User: The target is a MafI family immunity protein from Gammaproteobacteria: MNNLIEALNAGKRRGYEERCEIDGASFLFQYAIKKQNNLYYTYFFSVEESQMDVIEDDENEEIQTFRSLDEALSYLINRGAIVEKFSAIKNTLPF
The starting antibody Fv is: VH: EVQLVQSGAEVKKPGSSVKVSCKASGYTFTDYYMHWVRQAPGQGLEWIGEILAYTDSTKYNQKFKDRATLTVDKSTSTAYMELSSLRSEDTAVYYCARFNSENRRLGMDVWGQGTLVTVSS VL: DIQMTQSPSSVSASVGDRVTITCKASQSIGNYLAWYQQKPGKSPKLLIYKAGNLHSGVPSRFSDSGSGTDFTLTISSLQPEDFATYFCQQYDSSPTTFGGGTKVEIK

Folding the sequences together gives this model.
């Protein structure tokens, strides 16, 4: 994913989702980032899959705005993002 | 077998600089922040800064921003911390630590062995 | 910057005692908090990550509770190897910050 910076500067959105087993429970994680109007917008979502039918969509969402890529990446990495996994977003996110 | 191996102890005079190395192995070096943390004798942990090798981006504790420089060499998976204009209060053990995002472990799970830097006149 | 206030600064205890250490954040950090153990002359070791999650190989006598601003590390029955200094760390936002540490000493 050496061209994440190029994609963001071209106005493309990047992200990914994955599932993890944590102590026997299955979790869904979603990460996204975009650059718009010289600002960086981040999206983070996490849910235990057994709870997915009982939560509101926006209750577990974290949407943040940063002036630098460094701050945006730090935010997502601190929530479990792996930079090499960022790719073109195929699913619908609130971006 | 994730490991961080730091360079050896250093004795320095006030006003000089020190450059501590931290060689990483056993993981994808570019995907994780490397943090630098120091500990003066008998004191707590003091964060110096962080660097992400993917972007070469850094952030510093404001206390150190004018004297500390964090760099990486991707070809050797080695992080460096340079501290200039040394003073006696910079005497400390300097650690590198990886922040782990893998498998949602979300913490500094691997630390270097520490590098003692002694600043004395 | 988010300040982490850790208390007590030290505690004297005997083997078998229950030890409780608190950490308070200056603003909500959700559960983005870790606990570390450090023995003299050694690097810190991760005990608990993302508040409530025990790191691999850490004994079950270690636990934590809390979210938001108030967090507690508990050692349910202190063992000889648990005499060390303990630190909390928030990583909700950059810069990451540490508590001042709690030294657990033999009574």
């Amino acid at each position: 994913m050496n061209n994440l910076i190029e994609a963001l500067n071209a106005g493309k959105r990047r992200g990914y989702e994955e599932r993890c087993e944590i102590d026997g429970a299955s979790f869904l994680f979603q990460y996204a980032i975009k650059k718009q109007n010289n600002l960086y917008y981040t999206y983070f979502f996490s849910v235990e899959e057994s709870q997915m039918d009982v939560i509101e969509d926006d209750e577990n969402e974290e949407i943040q705005t940063f002036r630098s890529l460094d701050e945006a990446l730090s935010y997502l990495i601190n929530r479990g993002a792996i930079v090499e996994k960022f790719s073109a977003i195929k699913n619908t996110l609130p971006f | 077998e994730v490991q961080l191996v730091q360079s050896g102890a250093e004795v320095k005079k006030p006003g000089s600089s020190v450059k501590v190395s931290c060689k990483a192995s056993g993981y994808t070096f570019t995907d994780y922040y490397m943090h630098w943390v120091r500990q003066a004798p008998g004191q707590g942990l003091e964060w110096i800064g962080e660097i992400l090798a993917y972007t070469d981006s850094t952030k510093y504790n404001q206390k150190f921003k004018d004297r500390a420089t964090l760099t990486v060499d991707k070809s050797t998976s080695t992080a460096y911390m340079e501290l200039s204009s040394l003073r006696s209060e910079d005497t400390a053990v300097y650690y590198c630590a990886r922040f782990n995002s893998e498998n949602r472990r979300l913490g500094m799970d691997v630390w270097g062995q520490g590098t003692l830097v002694t600043v004395s006149s | 910057d988010i300040q982490m206030t850790q208390s007590p600064s030290s505690v004297s205890a005997s083997v078998g005692d229950r030890v409780t250490i608190t950490c308070k954040a200056s603003q909500s950090i959700g559960n983005y908090l870790a606990w570390y153990q450090q023995k003299p002359g050694k690097s810190p070791k991760l005990l608990i990550y993302k508040a409530g999650n025990l790191h691999s190989g850490v004994p079950s006598r270690f636990s934590d509770s809390g979210s938001g601003t108030d967090f507690t590390l508990t050692i349910s029955s202190l063992q000889p190897e648990d005499f060390a200094t303990y630190f909390c760390q928030q990583y909700d936002s950059s810069p990451t910050t540490f508590g001042g540490g709690t030294k657990v000493e033999i009574k």
Where do they meet?

Expert: The site centres on the target helix running from about Asp70 to Arg79 and the stretch after it, through Glu84, with nearby strands contributing. Heavy-chain Tyr33, Leu52 and Phe99 gather around target Ile77, while heavy-chain Leu106 and light-chain Tyr32 and Asp92 meet target Arg79. Numbering is sequential along each chain, not by an antibody scheme. All structures and outcomes here are computed predictions, so experiments might show something different.

User: What do heavy-chain Thr28Met and Asp31Ser do together?

Expert: The candidate ranks far worse than the start. Heavy-chain Thr28 only grazes target Glu84, and Asp31 rests against target Ile82 and Glu84. Serine would remove a repulsion between like charges, but the complex cannot be placed reliably, so the contacts give no explanation and neither replacement can be blamed alone.

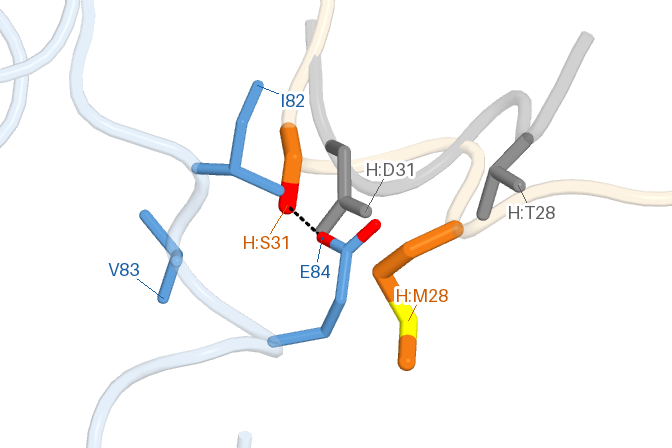
Heavy-chain Asp31Ser and Thr28Met near target Ile82 and Glu84, with old side chains gray, new ones orange and target residues blue. Only one of the repeated predictions is pictured each time, with dashes for its possible hydrogen bonds; the description keeps to bonds found in a majority of the models.

User: What about heavy-chain Arg104His?

Expert: It ranks higher and becomes the current lead. Arginine in this CDR-H3 position lies against target Cys20, Ile22 and Phe29. Histidine keeps the Cys20 and Phe29 contacts and adds hydrogen bonds to target Glu18 and Tyr31. Its compact ring probably suits a patch that combines hydrophobic surface with polar partners.

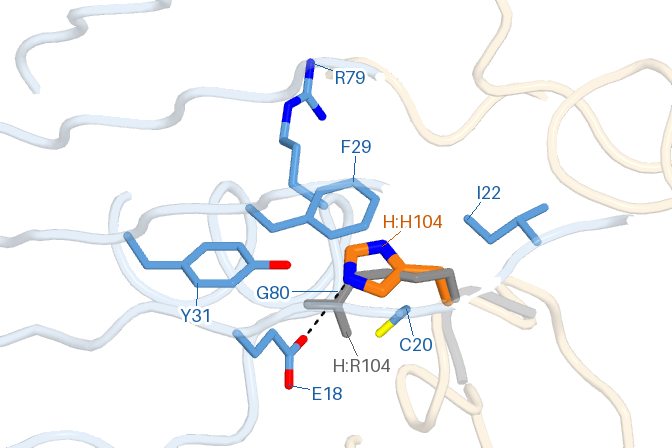
Heavy-chain Arg104His among target Glu18, Cys20, Ile22, Phe29 and Tyr31.

User: And heavy-chain Tyr33Leu?

Expert: The predicted effect is positive, and the replacement is carried forward. Tyrosine touches target Ser74 and Ile77 and hydrogen-bonds to the Ser74 backbone; leucine keeps only Ile77. Nearby, heavy-chain Lys59 trades a salt bridge with target Glu71 for contact with Asp70. A smaller aliphatic side chain may fit more comfortably against the helix, though the contacts alone do not show why.

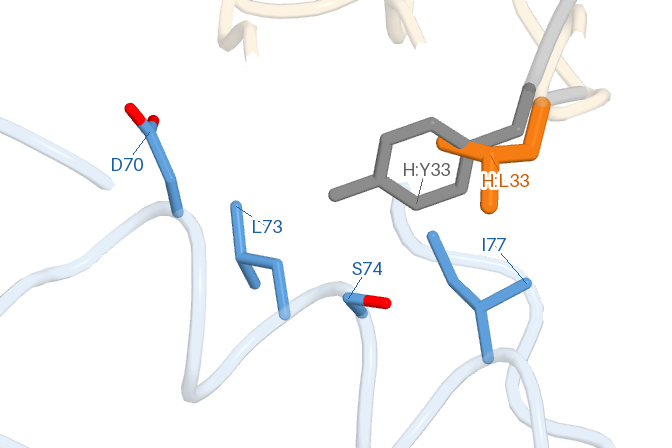
Heavy-chain Tyr33Leu beside target Ser74 and Ile77.

User: How does heavy-chain Tyr54Phe fare?

Expert: It ranks about level with the current lead, which stays. Phenylalanine retains tyrosine's contacts with target Met1 and Val83 and drops the one with Glu84, suggesting that the hydroxyl contributes little.

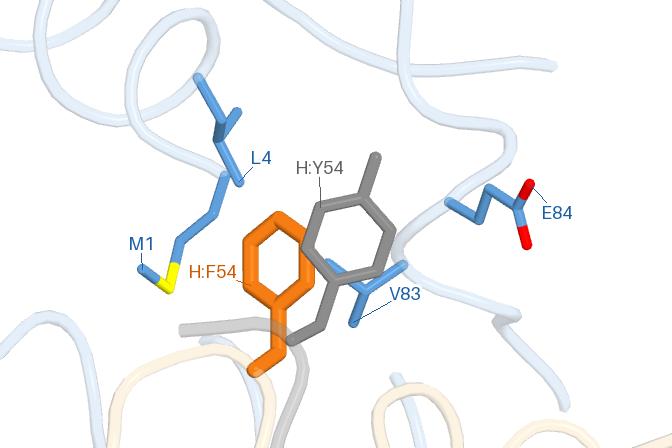
Heavy-chain Tyr54Phe near target Met1, Val83 and Glu84.

User: What happens with heavy-chain Leu106Ile?

Expert: The predicted effect is strongly negative. Leucine sits against target Arg79, whereas the isoleucine candidate has no dependable modelled arrangement. The two side chains are equal in size, so branching next to the backbone may disturb the loop or its fit.

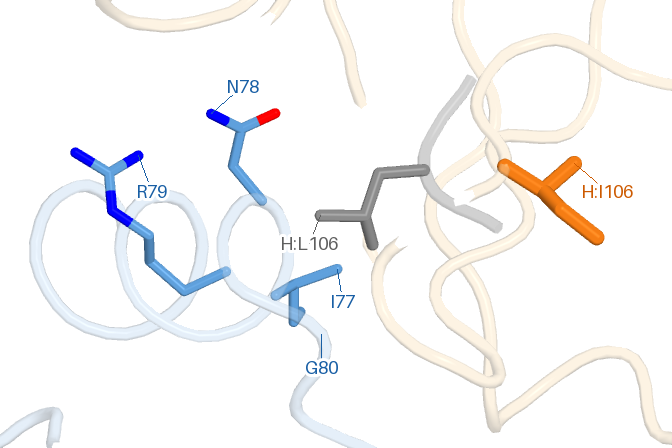
Heavy-chain Leu106Ile beside target Asn78, Arg79 and Gly80.

User: And light-chain Lys50Phe?

Expert: The ranking is essentially unchanged, so lysine stays. It only brushes target Phe29, and phenylalanine finds no lasting contact. Heavy-chain His104 also loses its hydrogen bonds to target Glu18 and Tyr31, a caution against crediting those bonds alone for histidine's advantage.

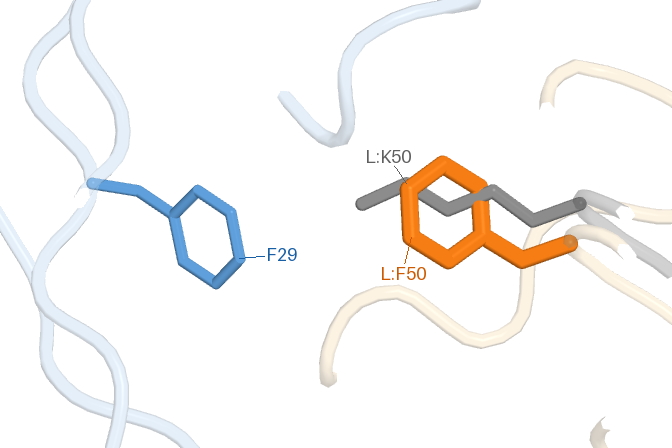
Light-chain Lys50Phe with target Phe29.

User: What about heavy-chain Thr55Ile with light-chain Asp92Ile?

Expert: The predicted effect is neutral, and the pair is not kept. Heavy-chain position 55 shifts from target Met1 and Leu73 to Leu69 and Leu73. Light-chain position 92 loses its salt bridge to target Arg79 but keeps the hydrogen bond made through its own backbone. Heavy-chain His104 loses a bond to the Arg79 backbone. A gain may offset a loss, or neither replacement may matter much.

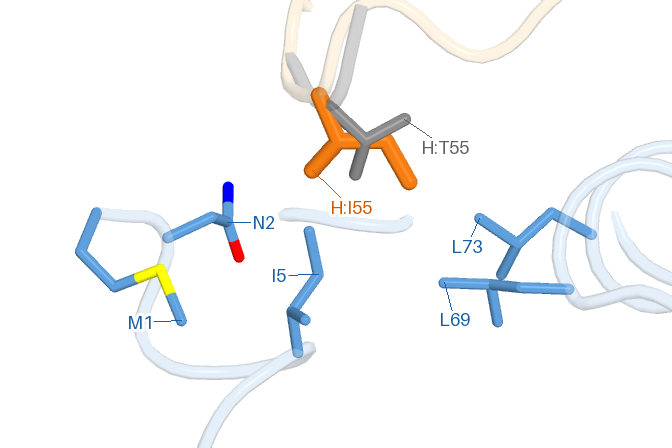
Heavy-chain Thr55Ile near target Met1, Leu69 and Leu73.

User: How does heavy-chain Ser101Met do?

Expert: It ranks about the same, and serine remains. Both side chains touch target Ile77 and Gly80, but methionine gives up a hydrogen bond to the target Ala81 backbone. Its extra length reaches no new partner.

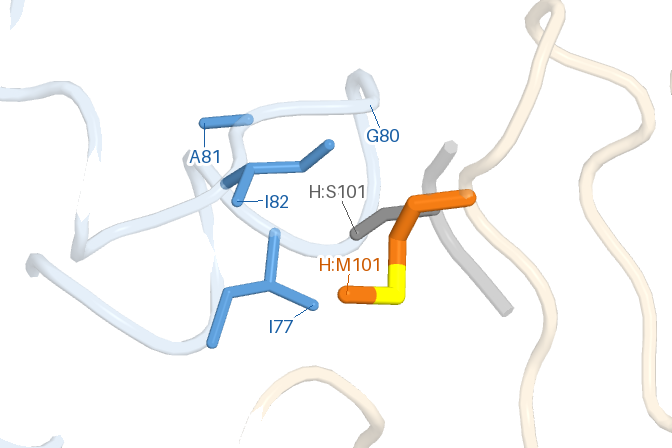
Heavy-chain Ser101Met beside target Ile77, Gly80 and Ala81.

User: What does light-chain Tyr32Thr do?

Expert: This candidate ranks lower. Tyrosine both lies against target Arg79 and hydrogen-bonds to it, while threonine holds no stable contact, probably because it is too short. Heavy-chain His104 also loses its bond to the Arg79 backbone. Elsewhere, heavy-chain Thr55 reaches target Ile5 and heavy-chain Lys59 moves from target Asp70 to a salt bridge with Glu71, apparently without compensating.

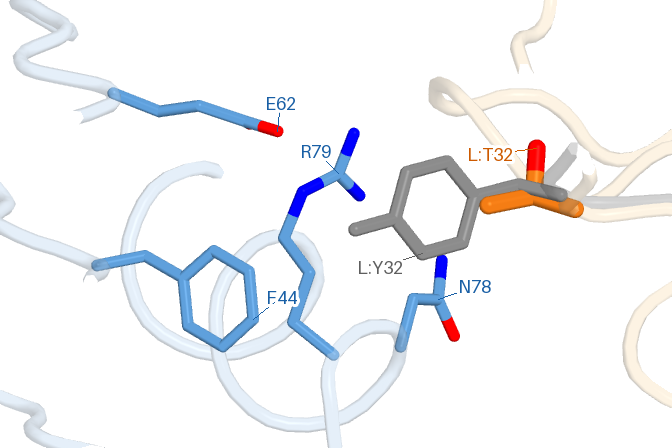
Light-chain Tyr32Thr near target Glu62 and Arg79.

User: And light-chain Tyr32Asp?

Expert: It ranks far lower than the current lead. Aspartate could in principle pair with target Arg79, but no trustworthy complex emerges. It removes the ring that meets the arginine and may put a negative charge too near target Glu62.

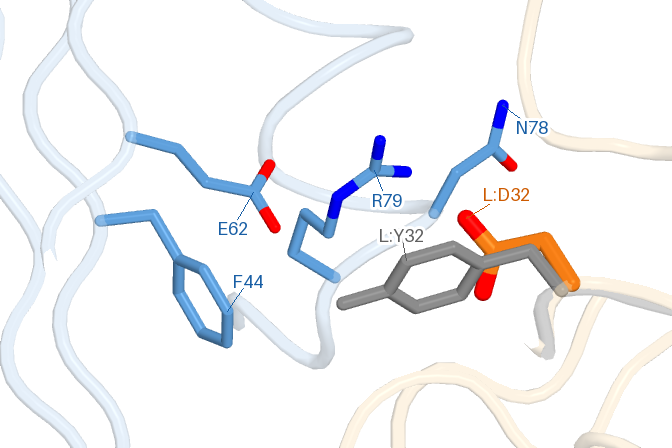
Light-chain Tyr32Asp laid onto the earlier design's pose, near target Glu62 and Arg79.

User: What about light-chain Tyr32Glu?

Expert: Here too the predicted effect is strongly negative. Despite glutamate's longer reach, the placement is too uncertain to assign contacts. Together, the threonine, aspartate and glutamate candidates suggest that target Arg79 favors tyrosine's broad, uncharged ring here.

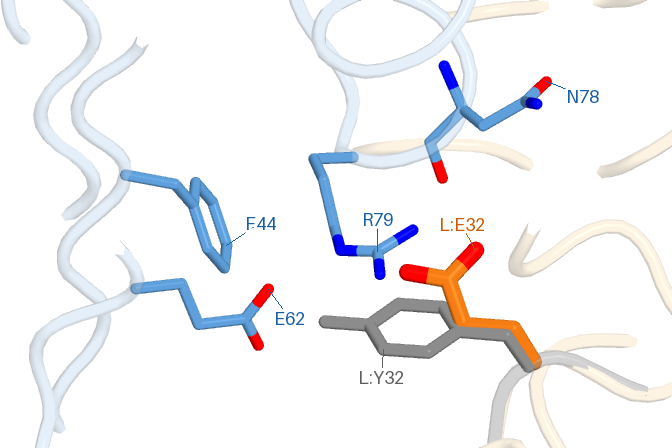
Light-chain Tyr32Glu laid onto the earlier design's pose, near target Glu62 and Arg79.

User: What happens with heavy-chain His104Arg?

Expert: The reversion ranks worse, so histidine stays. Arginine still touches target Ile22 and Phe29 but lacks the hydrogen bonds to target Glu18, Tyr31 and the Arg79 backbone. Heavy-chain Lys59 also leaves target Asp70. The preference for histidine thus holds with heavy-chain Leu33 present.

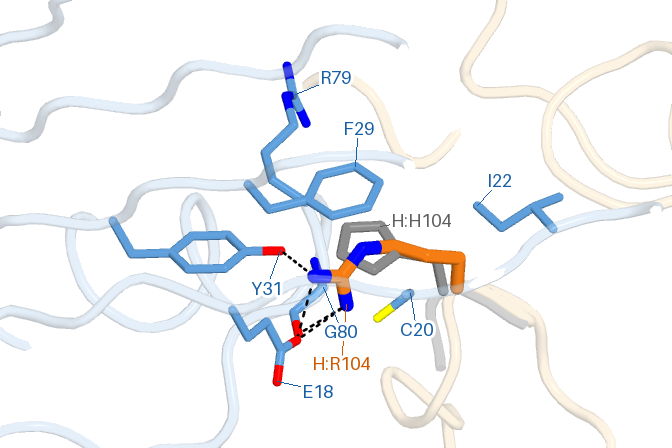
Heavy-chain His104Arg among target Glu18, Phe29, Tyr31 and Arg79.

User: How do heavy-chain Tyr32His and Thr55Ile fare together?

Expert: The pair ranks better, and both enter the current lead. Heavy-chain position 32 has no persistent target contact before or after, and position 55 keeps target Leu73 while leaving Met1. Heavy-chain Ser101 stops packing against target Ile77 and moves its hydrogen bond from the Ala81 backbone to that of Ile77. Heavy-chain His104 gains target Gly80, and heavy-chain Ser57 loses its packing against target Asp70. The benefit may come from an indirect adjustment of the loops, and cannot be assigned to either replacement.

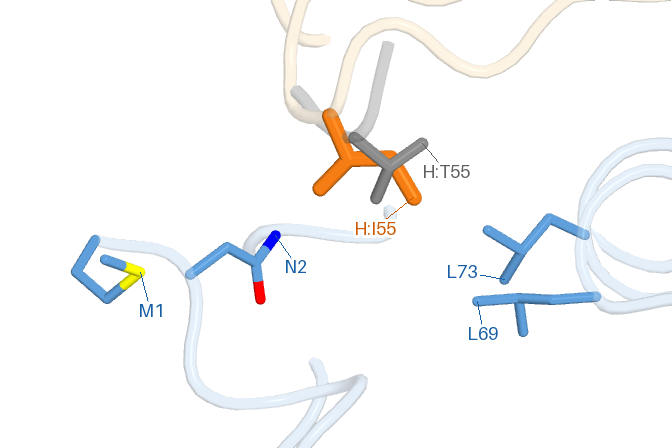
Heavy-chain Thr55Ile beside target Met1, Leu69 and Leu73.

User: And heavy-chain Phe99Leu?

Expert: The predicted effect is negative. Leucine still meets target Ile77 and Asn78, and heavy-chain Leu106 gains contact with Asn78. However, hydrogen bonds disappear between heavy-chain Ser101 and the Ile77 backbone, and between the light-chain Tyr91 backbone and Asn78. The larger ring may hold these neighbours in position.

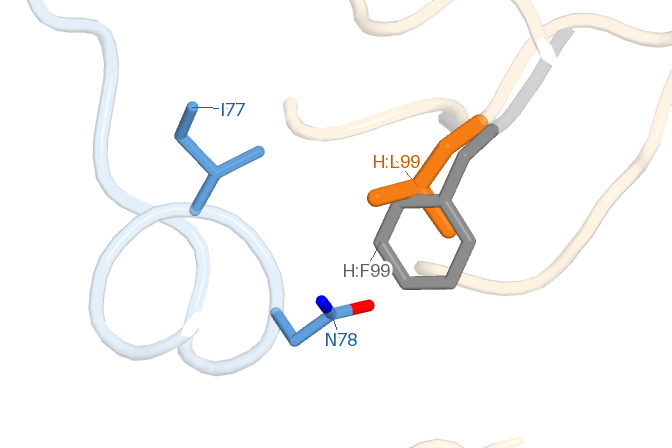
Heavy-chain Phe99Leu with target Ile77 and Asn78.

User: What if heavy-chain Phe99Leu comes with light-chain Ser94Leu?

Expert: That candidate ranks far worse than the current lead. Heavy-chain Leu99 again keeps target Ile77 and Asn78, and light-chain Tyr91 again loses its bond. Light-chain position 94 goes from no regular contact to just skimming target Ser74. Heavy-chain His104 and Leu106 gain packing, but heavy-chain Leu52 leaves target Val83. Ser94Leu appears to add a penalty, at least alongside Phe99Leu.

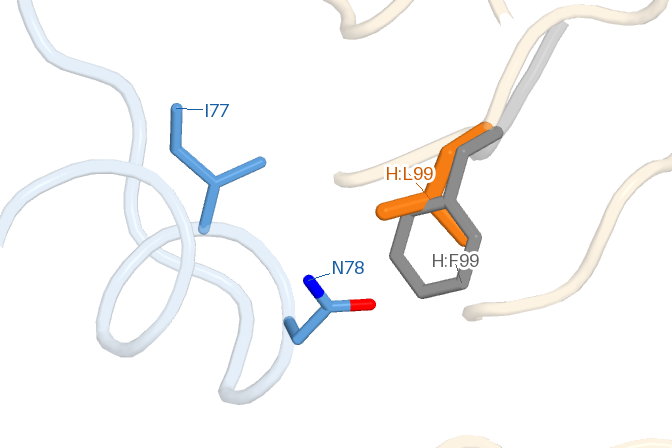
Heavy-chain Phe99Leu beside target Ile77 and Asn78.

User: What does heavy-chain Thr58Tyr do?

Expert: The ranking hardly moves, and threonine is retained. Either residue makes only glancing contact with target Asp70, so the ring probably has little to engage. Heavy-chain Leu52 shifts from target Val83 to Leu73.

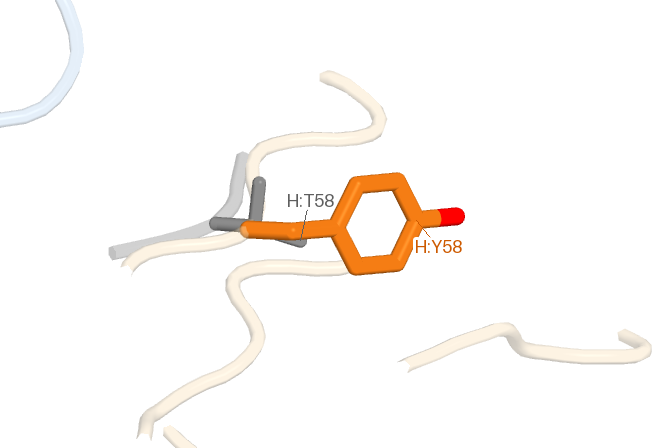
Heavy-chain Thr58Tyr, with no target residue close enough to draw.

User: Which design ranks best overall?

Expert: The one carrying heavy-chain Tyr32His, Tyr33Leu, Thr55Ile and Arg104His ranks far higher than the start and has a confidently predicted interface. Its sequence is: VH: EVQLVQSGAEVKKPGSSVKVSCKASGYTFTDHLMHWVRQAPGQGLEWIGEILAYIDSTKYNQKFKDRATLTVDKSTSTAYMELSSLRSEDTAVYYCARFNSENHRLGMDVWGQGTLVTVSS VL: DIQMTQSPSSVSASVGDRVTITCKASQSIGNYLAWYQQKPGKSPKLLIYKAGNLHSGVPSRFSDSGSGTDFTLTISSLQPEDFATYFCQQYDSSPTTFGGGTKVEIK

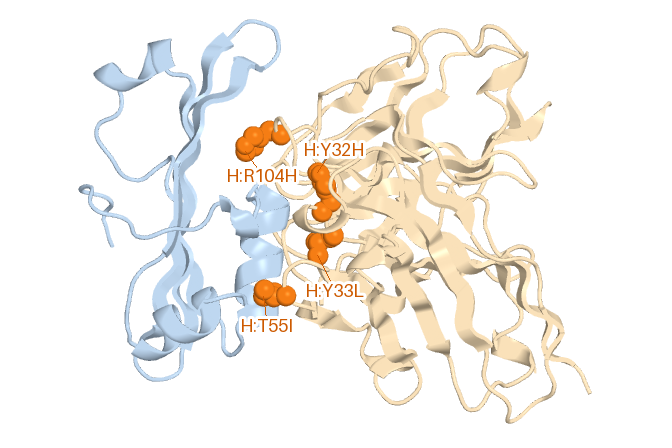
The whole final complex, with the target pale blue, the binder pale orange and side chains that differ from the start as orange spheres.

User: What does this target want from a binder?

Expert: The predictions favor hydrophobic cover around target Ile77, with leucine at heavy-chain positions 33 and 52 and phenylalanine at 99. Around target Arg79 they favor light-chain Tyr32 and heavy-chain Leu106, while the backbones of light-chain Tyr91 and Asp92 hydrogen-bond to target Asn78 and Arg79. At heavy-chain position 104 they prefer histidine's compact polar ring to arginine, facing target Glu18, Phe29 and Tyr31. Heavy-chain His32 and Ile55 are supported only as a pair.

Heavy-chain positions 54, 58 and 101 and light-chain position 50 tolerate the replacements tried, without gain. The predictions disfavor a small or acidic residue at light-chain 32, isoleucine at heavy-chain 106, leucine at heavy-chain 99 (especially with light-chain Leu94), and heavy-chain Met28 combined with Ser31. Near target Ile77 to Arg79, side-chain shape seems to matter more than simply matching charge or hydrophobicity.